# Editing a minibinder against a bacterial copper-binding protein

The starting design is a 91-residue helical minibinder, set against a copper-binding protein from Pseudomonadota. The structures and binding effects described here are all computed, not measured.

Target sequence: MKKILWLGLIGFLSMGLTGASVAQEPPVSATGVVQQVKPEQQKVKIDHDPIPALGWPAMSMYFRVKDKTVLEGVSPGDKVRFEMKKDAKGLAITRIEKAAK

Starting design: PSVLETYRLFLENVKNLPPDEGPSPKDVKAFRKSLIKDARDTGMPKEEARELKRMVKEMHKYMKNNFKNATDKEYKEVFDARDKDIEELIQ

A model of the two together, with the target as the first chain:
């Protein structure tokens, strides 16, 4: 089930893949606490919780964002839910929402 | 995702980060621990385990050459700690 999420996406990705537009795979959802926001560099550092869909444990990672409007209203310390999709450059966050406290 | 794809995504995510923005040795340690566990739990084929070993070497070399937020010794210790686990996957 979880890999339908990714690996329908990733079936192509495992082979250098994700048919970009037709990759209608569900985005990967994750949660975490924002550590640093760099809108001009289109990235954000998040102290993220485990991401089972990726097999990643909790880590503090920079993520690329699709465009800097994704980061509007996002500040260090915010607890967030975020969605990622894979594109030609790897993972990119496409949406961030502040979580209830 | 396969274990190899998980590792590939992690490496892609850290590429092109500035020297002070690399993943910490602590996080790399957690990532490698999680990955080894997944490889064991799924019964990774030996051919994939050999590829994983090559990717681990690539990642170590990349971090050593590109990041200054930790010392070469700190990164090396994290990678060396799991060398035996990787070799066991290949055996």
């Amino acid at each position: 089930m979880k890999k339908i999420l990714w690996l329908g996406l990733i079936g192509f990705l495992s082979m250098g893949l994700t048919g970009a537009s037709v990759a209608q795979e569900p985005p990967v959802s994750a949660t975490g606490v924002v550590q640093q926001v760099k809108p001009e560099q289109q990235k954000v550092k998040i102290d993220h919780d485990p991401i089972p869909a990726l097999g990643w444990p909790a880590m503090s990672m920079y993520f690329r964002v699709k465009d800097k409007t994704v980061l509007e209203g996002v500040s260090p310390g915010d607890k967030v839910r975020f969605e990622m999709k894979k594109d030609a450059k790897g993972l990119a966050i496409t949406r961030i929402e502040k979580a209830a406290k | 995702p396969s274990v190899l794809e998980t590792y590939r995504l992690f490496l892609e995510n850290v590429k092109n980060l500035p020297p002070d923005e690399g993943p910490s040795p602590k996080d790399v340690k957690a990532f490698r621990k999680s990955l080894i566990k997944d490889a064991r739990d799924t019964g990774m084929p030996k051919e994939e385990a050999r590829e994983l070993k090559r990717m681990v070497k690539e990642m170590h070399k990349y971090m050593k050459n590109n990041f200054k937020n930790a010392t070469d010794k700190e990164y090396k210790e994290v990678f060396d700690a799991r060398d035996k686990d990787i070799e066991e996957l290949i055996q």

The binder meets the target with its first two helices and the loop between them. Its F10 and F31 lie against the target's W56 and M59, while its D27 hydrogen-bonds to the backbone of target S60. From the loop, binder E21 forms salt bridges with the target's K38 and K43.

## D27->S

Binder D27, in helix 2, rests against target M59 as well as bonding to S60. With serine here, predicted binding is about the same, and the starting design stays.

Serine keeps both contacts, which suggests that a short polar side chain is enough and the charge is dispensable.

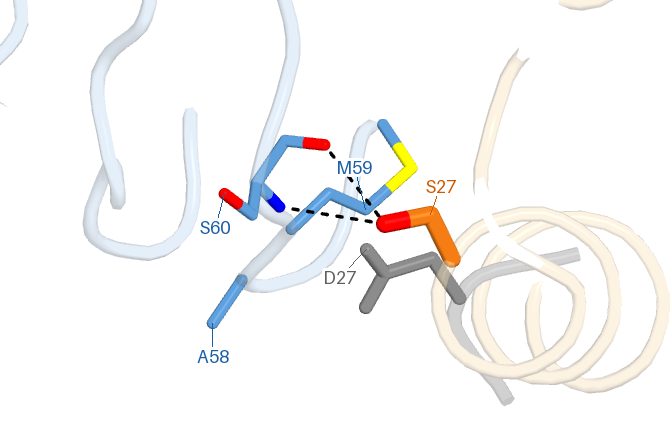
D27->S beside target A58, M59 and S60, with the old side chain gray, the new one orange and target residues blue. Each close-up shows one of several predicted models, with close polar atoms joined by dashes; the text counts only contacts that most of the models share.

## E21->I

Besides pairing with the target's two lysines, binder E21 leans on target Y62. Isoleucine is expected to hurt binding badly.

The variant cannot be placed on the target with confidence. A hydrocarbon side chain forms no salt bridges, and their loss is the likely cause.

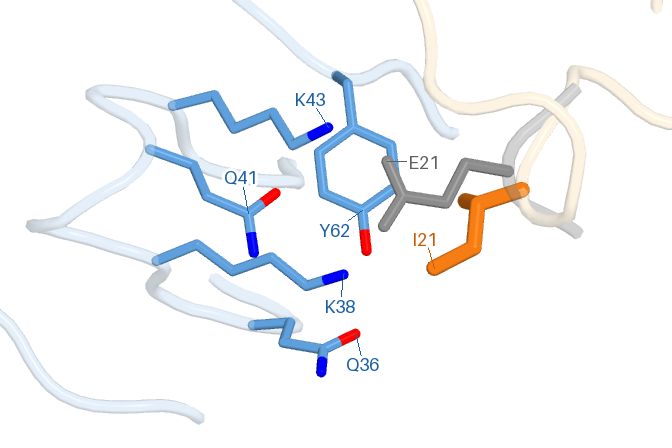
E21->I laid onto the earlier design's pose, with target Q36, K38, Q41, K43 and Y62.

## D38->S

The binder's D38, in helix 2, has no consistent contact with the target. Serine leaves predicted binding essentially unchanged and is not kept.

It makes no lasting contact either, so the interface probably has little use for this side chain.

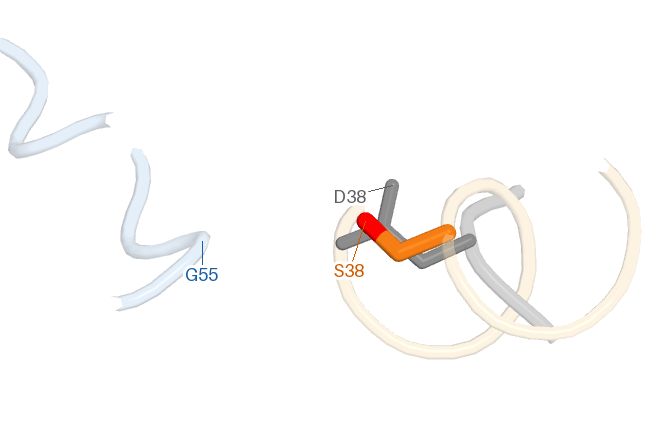
D38->S near target G55.

## F31->W

Binder F31, in helix 2, sits against the target's W56, P57 and M59. Predicted binding is weaker with tryptophan.

The larger ring still meets W56 and P57 but loses M59. It may be too bulky to settle into the same nonpolar patch.

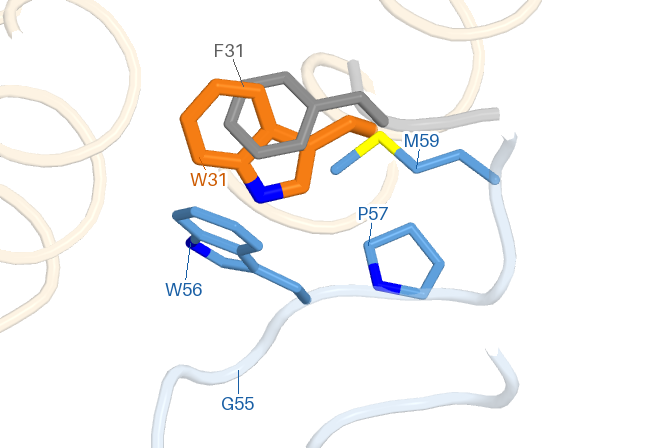
F31->W with target G55, W56, P57 and M59.

## D27->F

This edit puts an aromatic ring in place of the binder aspartate that touches target M59 and S60. It is predicted to impair binding severely.

No reliable pose emerges. Phenylalanine's side chain cannot hydrogen-bond to the target backbone, and it probably crowds a spot where serine fits.

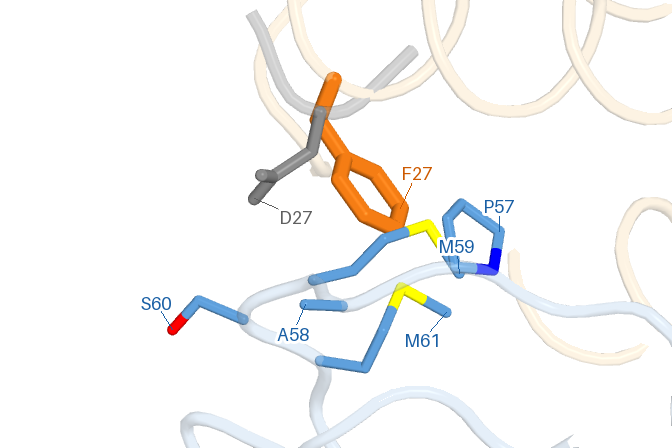
D27->F laid onto the earlier design's pose, with target P57, A58, M59, S60 and M61.

## R82->F

Binder R82 lies in helix 4 and does not engage the target. With phenylalanine, predicted binding is stronger, and this variant becomes the best design so far.

F82 does not reach the target either, so contacts leave the gain unexplained. An effect on the binder's own helix packing is one possibility.

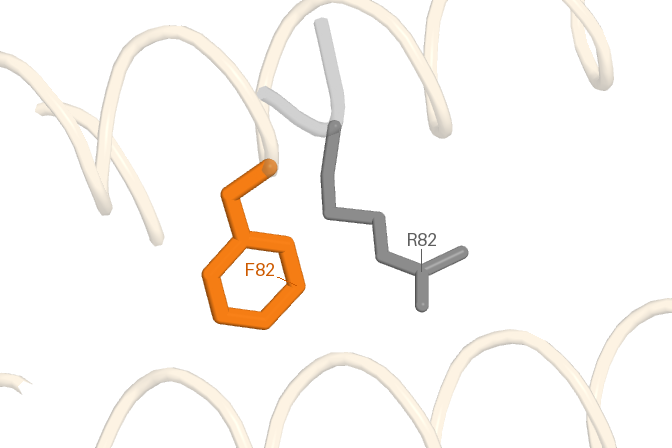
R82->F, with no target residue close enough to draw.

## F10->L

In helix 1, binder F10 touches the target's W56, M59 and M61. Leucine is expected to hurt binding, so the design carrying only R82->F stays ahead.

L10 retains W56 and M61 but no longer meets M59. Aromatic rings often pair well with methionine, and the smaller leucine seems to cover this patch less fully.

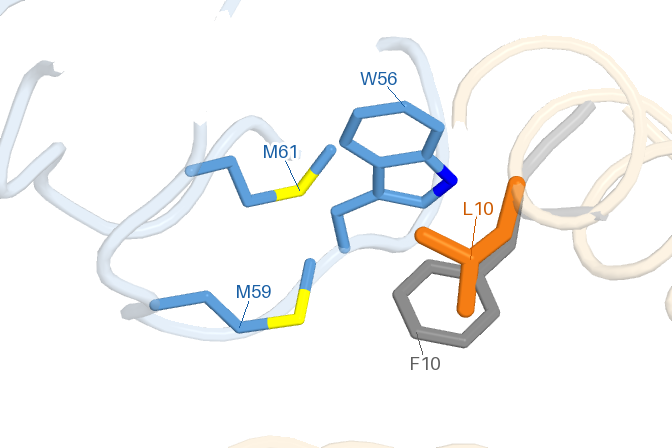
F10->L with target W56, M59 and M61.

## D27->Q

Glutamine replaces the binder aspartate beside target M59 and the S60 backbone. Predicted binding is much weaker.

The resulting pose is too uncertain to interpret. Glutamine can hydrogen-bond but is longer than aspartate or serine, which points to size as the problem.

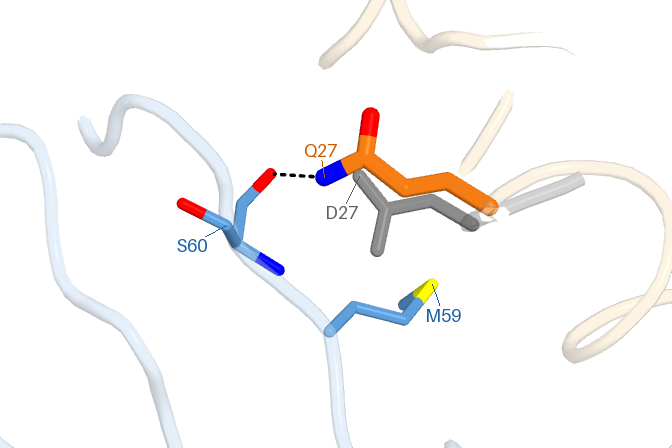
D27->Q with target M59 and S60.

## S34->T

Binder S34, in helix 2, lies against target P57. The change to threonine is predicted to impair binding.

T34 still touches P57, and binder A30 now does too. No lost contact explains the result, though threonine's branching is less suited to a helix.

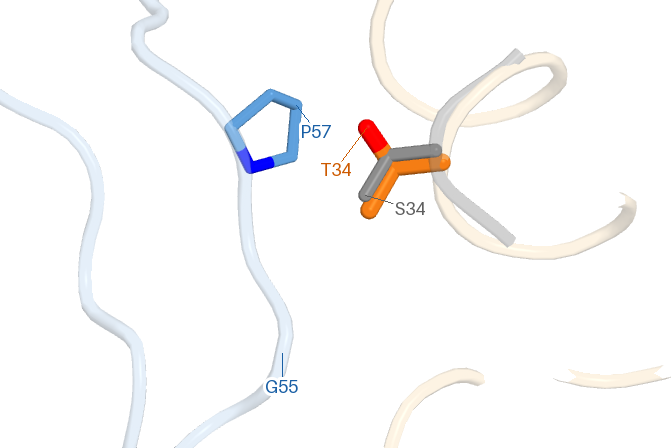
S34->T with target G55 and P57.

## P23->F

Binder P23 sits in the loop, against target M61. Phenylalanine here makes predicted binding far weaker.

The ring leaves M61 and only grazes target S60, while binder D27 loses its contact with M59. New contacts, from binder N13 to target L91 and binder F31 to target P57, do not compensate. The compact, rigid proline probably holds the loop in a shape that fits.

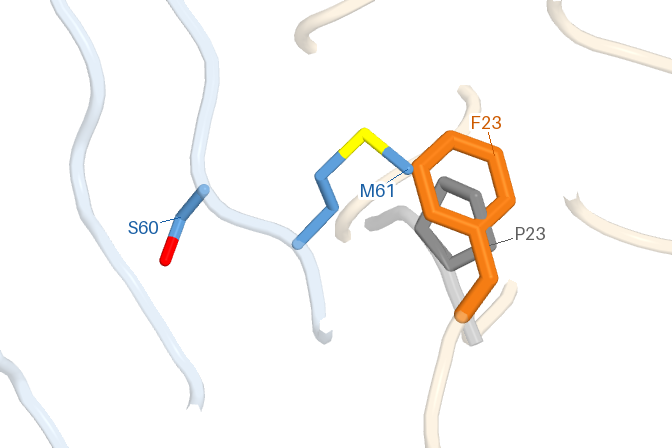
P23->F with target S60 and M61.

## F31->M

In the best design so far, binder F31 contacts target W56 and M59. Methionine is expected to hurt binding.

M31 reaches both residues and P57 as well, so simply touching them is not enough. Taken with the tryptophan variant, this suggests a preference for a flat ring of phenylalanine's size.

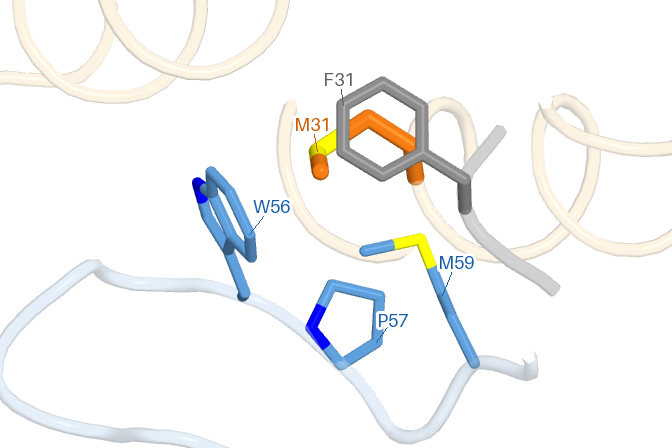
F31->M with target W56, P57 and M59.

## S34->E

The binder serine next to target P57 now becomes glutamate. Predicted binding comes out weaker.

E34 keeps the P57 contact but finds no partner for its charge. Since glutamate and threonine are both larger than serine, space may be limited here.

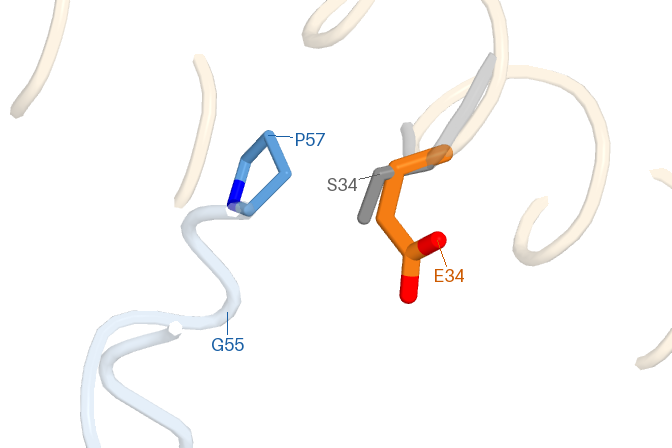
S34->E with target G55 and P57.

## D38->N

In the best design so far, binder D38 just brushes target G55. Asparagine is expected to make little difference to binding and is not adopted.

N38 holds no contact of its own, although binder S34 gains a hydrogen bond to the G55 backbone. As with serine, removing this charge seems to matter little.

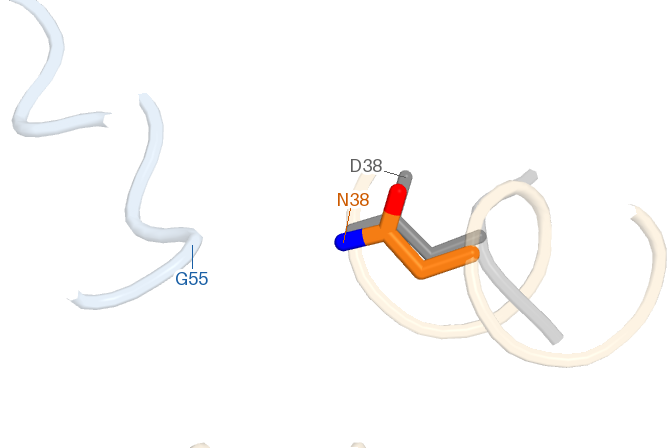
D38->N near target G55.

## D83->Y

Binder D83 follows F82 in helix 4 and stays clear of the target. Tyrosine is predicted to improve binding greatly, and the best design so far now carries R82->F + D83->Y.

Y83 makes no lasting target contact, but helix 1 engages differently. Binder E12 meets target G90, and binder N13 settles against target L91 and hydrogen-bonds to its backbone, while binder F10 loses target M61. The tyrosine may act indirectly, by changing how the binder's helices sit together.

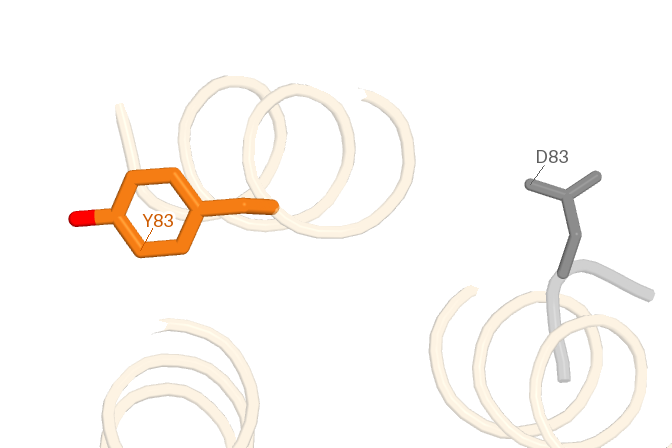
D83->Y with the old binder laid onto the new pose and no target residue close enough to draw.

## L17->S

Binder L17, in the loop, makes only glancing contact with target Y62. Predicted binding is weaker with serine, and the leucine stays.

S17 skims target K43 and Y62. Binder N13 gives up target L91 in favor of M61 and the Y62 backbone, and binder F10 regains M61. Leucine may help to position the end of helix 1, despite touching so little itself.

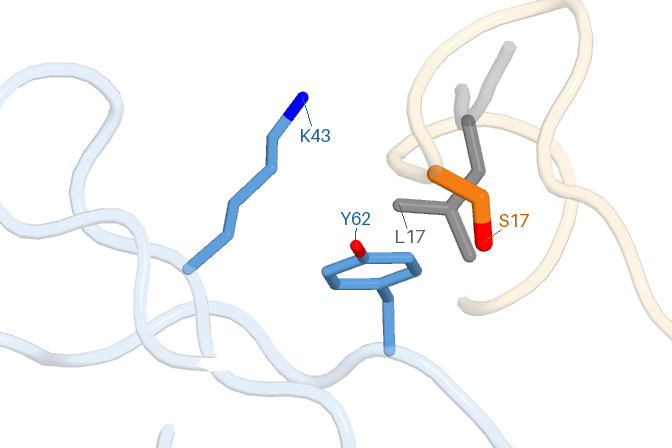
L17->S with target K43 and Y62.

## D27->Q with F82 and Y83 in place

Binder D27 still lies against target M59 and bonds to the S60 backbone. In this background, glutamine is again expected to hurt binding, though less drastically than before.

This time Q27 keeps both contacts and also presses against S60. The bond can evidently form, but the longer side chain may make it at the cost of strain.

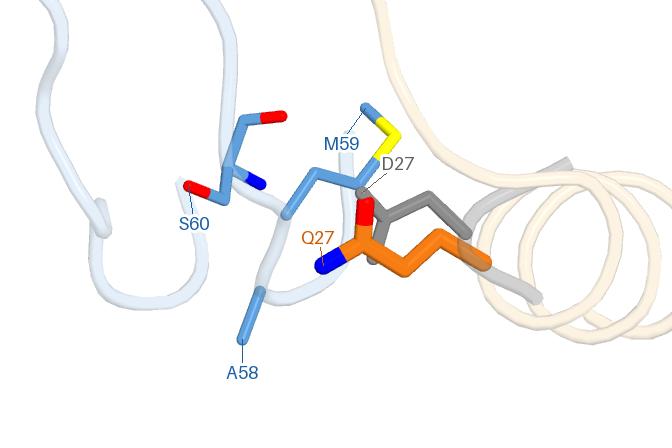
D27->Q with target A58, M59 and S60.

## R50->K

Binder R50, in helix 3, has no regular partner on the target. Lysine is predicted neither to improve nor to impair binding appreciably, so the arginine remains.

K50 keeps the positive charge and likewise stays off the target, which probably explains the indifference.

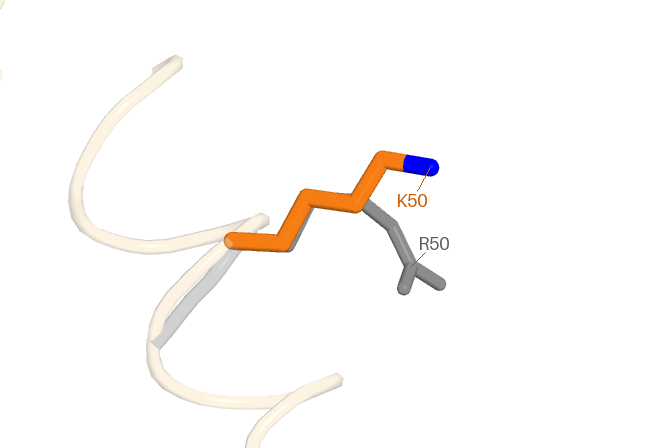
R50->K, with no target residue close enough to draw.

## The resulting design and what the target wants

The best design overall carries R82->F + D83->Y. Its predicted binding is much stronger than that of the starting design, and its interface is modelled with confidence.

Final design: PSVLETYRLFLENVKNLPPDEGPSPKDVKAFRKSLIKDARDTGMPKEEARELKRMVKEMHKYMKNNFKNATDKEYKEVFDAFYKDIEELIQ

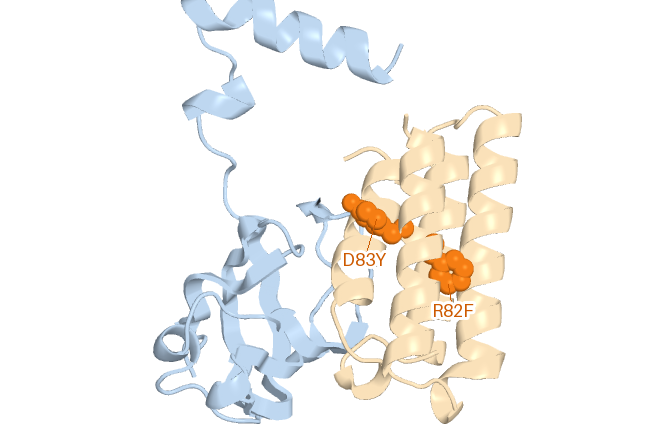
The final complex, with the target pale blue, the binder pale orange and the side chains that differ from the start as orange spheres.

The predictions favor covering the target's nonpolar W56, P57 and M59 with phenylalanines at binder positions 10 and 31. Leucine at 10 and tryptophan or methionine at 31 all fall short. In the loop, they favor glutamate at binder 21 to pair with target K38 and K43, proline at 23 against target M61, and leucine over serine at 17.

Near the target backbone, small side chains fare best: aspartate or serine at binder 27, facing target S60, and serine at binder 34, beside target P57. Larger replacements at either position are expected to hurt binding, as are isoleucine at 21 and a bulky ring at 23. Binder positions 38 and 50 tolerate the polar changes tried.

Finally, the predictions favor aromatic residues at binder positions 82 and 83, away from the interface. Both gains come from there, the larger one accompanied by new contacts between helix 1 and the target's G90 and L91. A binder for this target appears to need both closely fitted contact residues and a scaffold that presents them well.